The target was a probable chorismate pyruvate-lyase from Pseudomonadota.

Target sequence: MQVWLPRPAVRGPLRRWLTARGSLSERLRSACAAGFRVQRLHQGLAPAWPDERRALRLAAGERTLVREVLLYCGETPVVFARSLAAARHLDGPWRALRGLGSRPLANMLFADPRIARGALEFCHLDARQPLRRRASLAVPGLPQALWARRSVFCRERAPLLVSEVFLPAVLTP

Starting minibinder sequence: RIKELYEEIERIVDSGNIDEYFREEFESLLTNLQDYVEDDDDDDDDYTEEDYEEFVRVLEKALRDYKEFVERNR

The two are predicted to dock like this:
């Protein structure tokens, strides 16, 4: 199982992207010369991976809503994002996730003062890691290893896990 | 010091005699810290003392947990 660290062992512009607080979508909107957009790749019920189950503290066999998107600068993908919430919270704290479509998840998360964000964690994902493999299915020609970050947002004690894989093009937005 | 800890973990993985429970964790740690350990550039504007202390702590804990596991299961 991959190890998520509280500090990224990387330097330079990528470190600044990984550790930046606040909305990644807003930061990209400001940085992207050709404009920012979101493409929804998938949203539906699916099993969580073992590390995601641990981060969300899921019960055995508990189902999750999985949302995967690409964030673009112009026509170039810069971030692959994966978000999970337990299915039982889709009738309450995370109801808005059902109808989000292609709108940025960050708009919802950072607009509501009742939503708290836990600490960022970081991982240098190799090609064997499931999260890294999902990015490769969406974007061809990626390097063997990619840096990712994740955090858990909480609303009314219901966790939502957001993981963001930073693609090489993020450094030239 | 961090290079010594990193290389010890690397040797354990390379031995092929590691319990699979620990292999994936150790490989992930090595991937996480490879660039930090291999970086000969002394310009550390991006890295802090807290980074070093945390990375050492993580490697030390991983080795300690592995050695305790091996001792209990010999």

All structures and changes in binding described here were computed, not measured.

The first mutant carried D39N, which left predicted binding about the same. In a binder loop, Asp39 had formed a salt bridge with the target's Arg11. The similarly sized but neutral Asn39 only grazed that arginine, and the binder's Asp41 lost its bridge to it too. These charge pairs apparently added little, as is common where water competes for them. The parent sequence was kept.

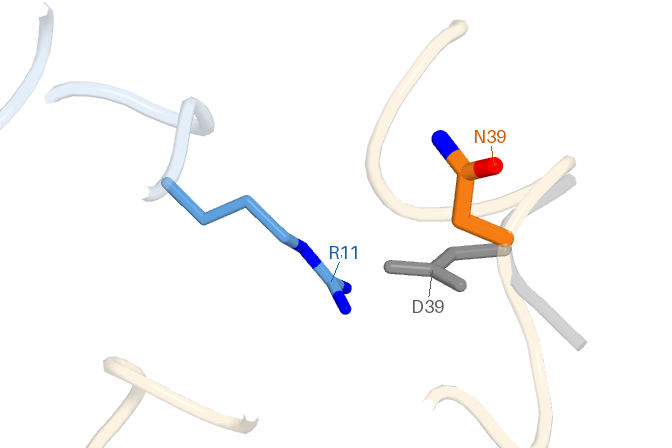
D39N beside the target's Arg11, with the old side chain in gray, the new one in orange and the target in blue. Dashes in these pictures mark polar contacts in a single prediction; the discussion ignores those that don't recur across predictions.

As for S28I with N32M, the binder ended up binding far worse in the prediction. Both positions lay in its second helix. Ser28 had hydrogen-bonded to the backbone of the target's Val3, and Asn32 to the backbones of Val3 and His124. The mutant could not be placed reliably on the target. Neither new side chain could replace those bonds, a plausible cause, though the blame could not be divided between them.

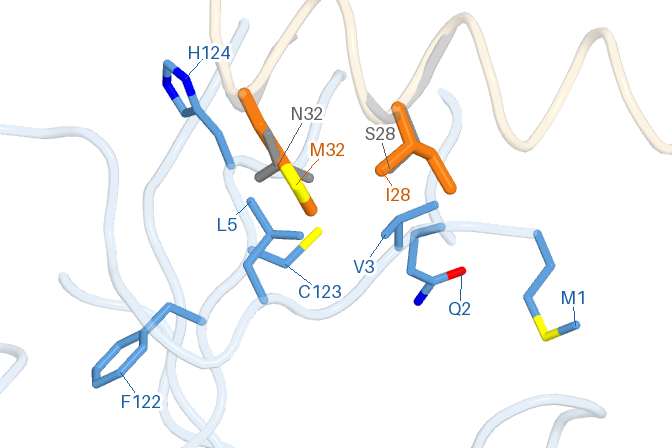
S28I and N32M laid onto the parent's pose, near target residues including Val3, Leu5 and His124.

With N32V and D43Q, the predicted hold on the target loosened greatly. Val32 packed against the target's His124 and Trp147 but lacked asparagine's hydrogen bonds, while loop residue 43 lost its backbone hydrogen bond to the target's Arg11. The binder's Ser28 and Thr31 also lost their bonds to Val3 and His124. The second helix seemed to have lost its anchoring, although neither mutation was tested alone.

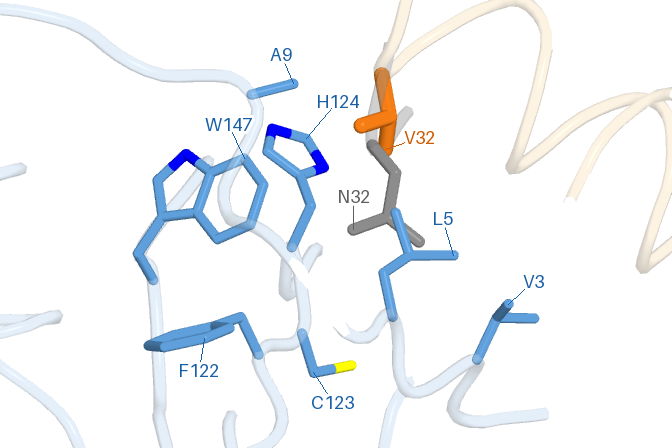
N32V among target residues including Val3, His124 and Trp147.

The pair L29I and T31L, also in the second helix, improved predicted binding. Ile29 rested on the target's Val3, as leucine had. Leu31 kept threonine's backbone hydrogen bond and packing with the target's His124, and also reached Asp126 and Ala145. The binder's Asp41 lost its salt bridge to Arg11. Covering more surface while preserving the hydrogen bond may have supplied the gain, but the two mutations were not separated. This mutant became the parent sequence.

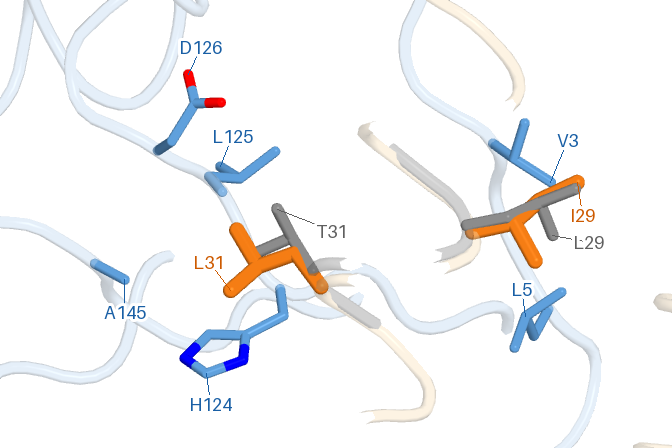
L29I and T31L with target residues including Val3, His124, Asp126 and Ala145.

As for D39T, the binder was predicted to bind about as well as before. Thr39 lay against the target's Arg11 instead of forming a salt bridge. Like asparagine earlier, it suggested that this loop position did not need a charge. The mutation was not retained.

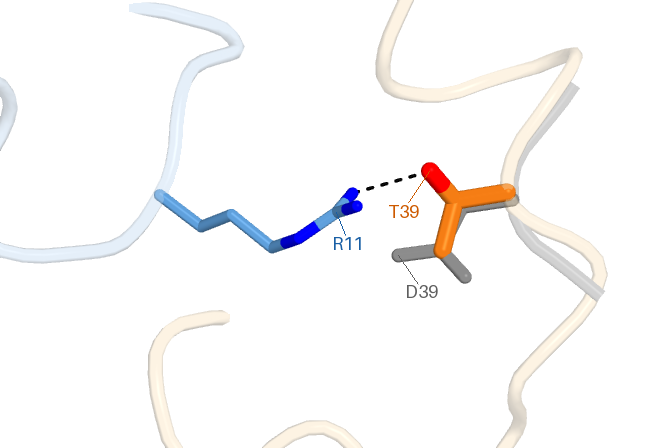
D39T next to the target's Arg11.

With D46E, the modelled hold was essentially unchanged. The binder's loop residue Asp46 had packed against the target's Arg11 and hydrogen-bonded with Gly12 and Arg15. Glutamate, one carbon longer, kept the bond to the Gly12 backbone and traded the other contacts for a salt bridge to Arg16. The exchange appeared to be even, and the parent sequence stayed.

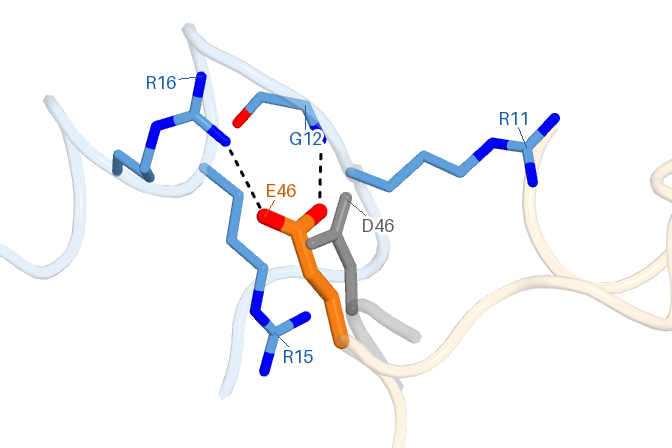
D46E with the target's Arg11, Gly12, Arg15 and Arg16.

The single mutation N32Y made the binder bind worse in the prediction. Tyr32 packed against the target's Leu5, Arg7, Ala9 and Trp147 and hydrogen-bonded to the Arg7 backbone, but the bonds to Val3 and His124 were gone. Contacts near the target's N-terminus also shifted. Broader packing evidently did not replace a small amide that bridged two stretches of target backbone, a reading consistent with the methionine and valine mutants. Asn32 was kept.

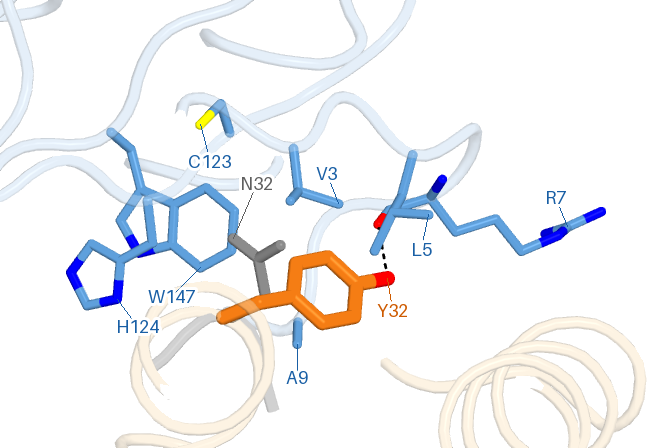
N32Y among target residues including Val3, Leu5, Arg7, His124 and Trp147.

As for E27A, predicted binding ended up much as before. Glu27, in the second helix, had formed a salt bridge with the target's Arg128, which alanine scarcely reached. Elsewhere, the binder's Tyr21 and Leu31 picked up the target's Met1 and Leu125, while Glu24 lost its hydrogen bond to Met1 and Ser28 its contact with Gln2. The salt bridge seemed dispensable, but removing it offered no advantage, so Glu27 stayed.

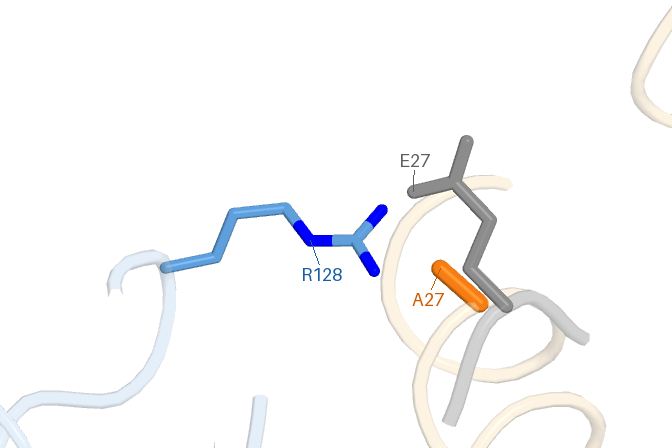
E27A beside the target's Arg128.

With Y36K and D51S, the computed hold loosened sharply. Tyr36, in the second helix, had only brushed the target's Ala9, whereas Asp51, in the third, had formed salt bridges with both Arg7 and Arg15. No dependable bound arrangement emerged. Removing that acid while adding a positive charge probably suited this arginine-rich surface poorly, though losing the tyrosine might also have disturbed the binder's own fold. Both mutations were discarded.

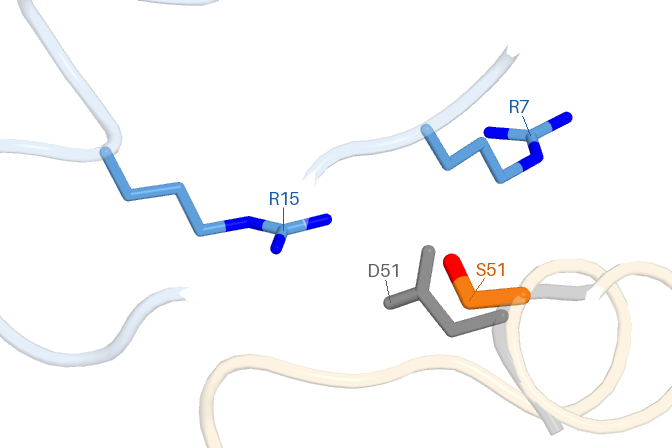
D51S with the target's Arg7 and Arg15.

The mutation E25M strengthened predicted binding. Glu25, in the second helix, had lain against the target's Val3, and Met25 packed on Met1 instead. The surrounding contacts of the binder's Tyr21, Glu24, Ser28 and Leu31 shifted just as they had with E27A, where nothing was gained. The likelier explanation was therefore the methionine itself, a flexible nonpolar side chain better matched than an acid to this hydrophobic patch. This mutant became the new parent sequence.

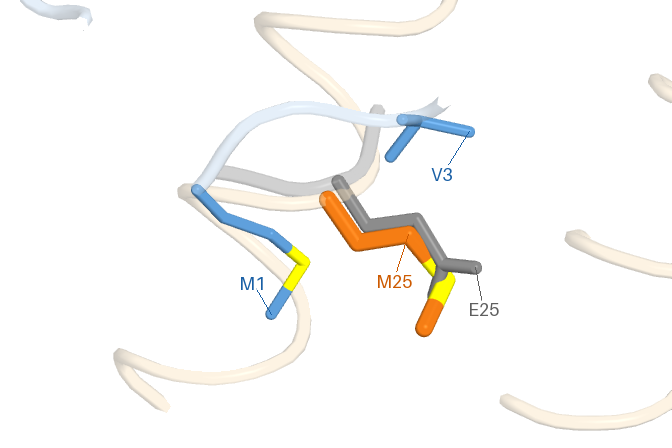
E25M with the target's Met1 and Val3.

As for E10K with F55Y, the binder was expected to bind about equally well. Position 10, in the first helix, made no lasting target contact with either side chain. In the third helix, Tyr55 kept phenylalanine's packing on the target's Arg7 and Ala9 and added hydrogen bonds to the backbone of Arg7, Pro8 and Ala9. These may only have repaid the cost of taking the hydroxyl out of water. Neither mutation was carried forward.

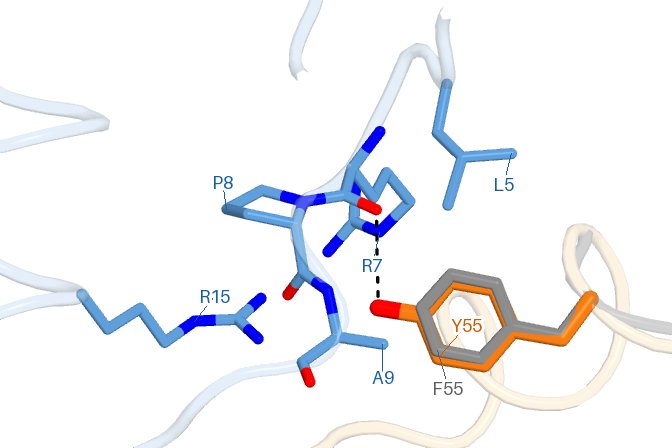
F55Y among target residues including Arg7, Pro8 and Ala9.

With E7R, the predicted hold stayed about the same. This first-helix position of the binder was out of steady reach of the target before and after, which probably explained why a charge reversal was tolerated. The parent sequence was unchanged.

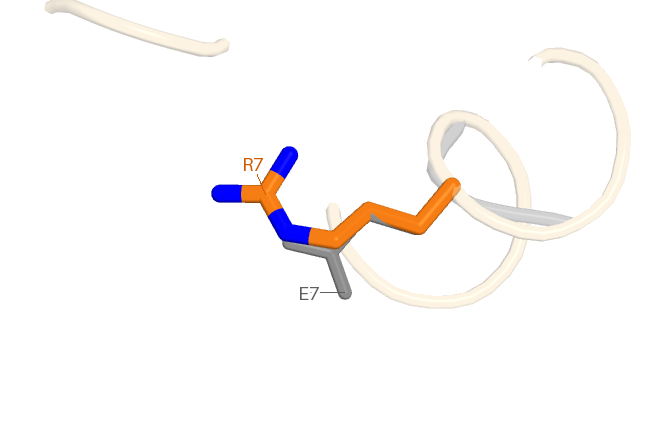
E7R, with no target residue close enough to be drawn.

The loop mutation D44A made no real difference to computed binding. Asp44 had packed and formed a salt bridge with the target's Arg11, which alanine hardly met, and the binder's Asp46 lost its backbone hydrogen bond to Arg15. With several aspartates around Arg11, this one was presumably redundant. The mutation was not adopted.

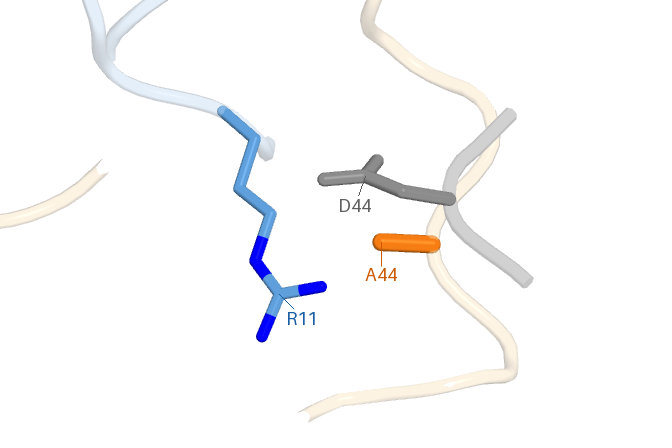
D44A beside the target's Arg11.

As for D35E with F55Y, predicted binding ended up level with that of the parent sequence. In the second helix, Asp35 had skimmed the target's Ala9 and His124, and Glu35 merely added a glancing contact with Val10. Tyr55 again hydrogen-bonded to the target backbone from Arg7 to Ala9, again without apparent benefit. Both were set aside.

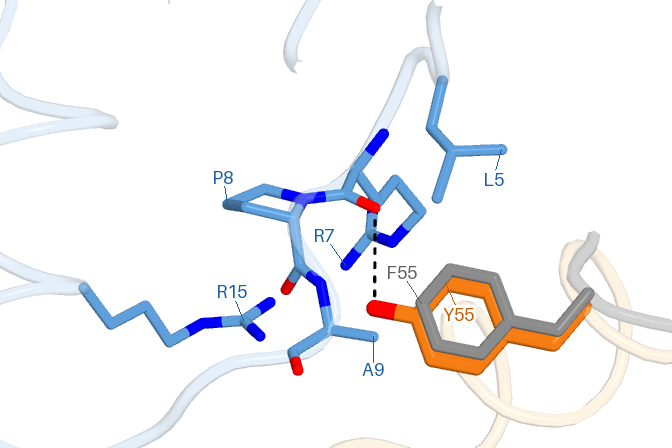
F55Y near the target's Arg7, Pro8 and Ala9.

With E24L and N32K, the modelled hold loosened drastically. The binder's Glu24 had been only in marginal contact with the target's Met1, while Asn32 had still bridged Val3 and His124. The mutant found no convincing position on the target. A long, charged lysine was probably a poor substitute for that amide, although a contribution from E24L could not be excluded.

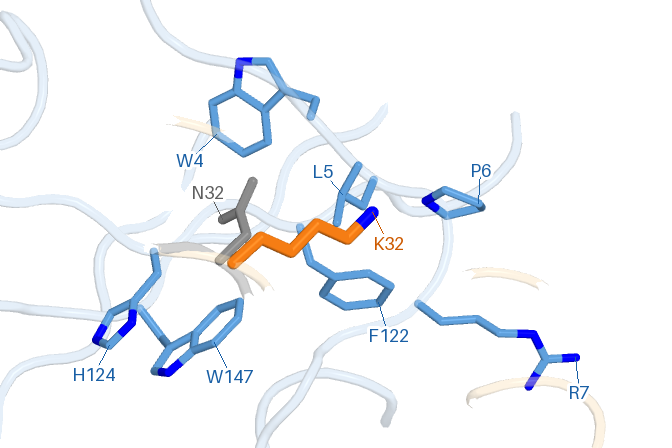
N32K laid onto the parent's pose, near target residues including Leu5, His124 and Trp147.

The best design combined E25M, L29I and T31L. It was predicted to bind better than the starting design, with a confidently modelled interface.

Final sequence: RIKELYEEIERIVDSGNIDEYFREMFESILLNLQDYVEDDDDDDDDYTEEDYEEFVRVLEKALRDYKEFVERNR

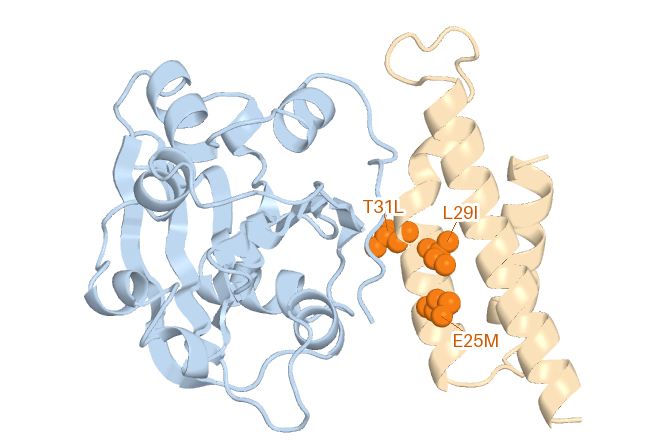
The final complex, with the target in pale blue, the binder in pale orange and the side chains that differ from the start as orange spheres.

Overall, the predictions favored a second helix with a polar anchor flanked by nonpolar side chains. The anchor was the binder's Asn32, bonded to the backbones of the target's Val3 and His124, with Ser28 also bonding to Val3. Around it, they favored methionine at 25 against the target's Met1, and the pair Ile29 and Leu31 against Val3 and the stretch from His124 to Asp126. In the third helix, they supported keeping an acid at 51 between the target's Arg7 and Arg15, though it was only changed together with Tyr36, and accepted either phenylalanine or tyrosine at 55.

The acids at binder positions 27, 39 and 44 were individually expendable, and extra polar contacts at 46 or 55 brought no predicted gain. The clearest thing to avoid was replacing Asn32, since every mutant that did so was predicted to bind worse.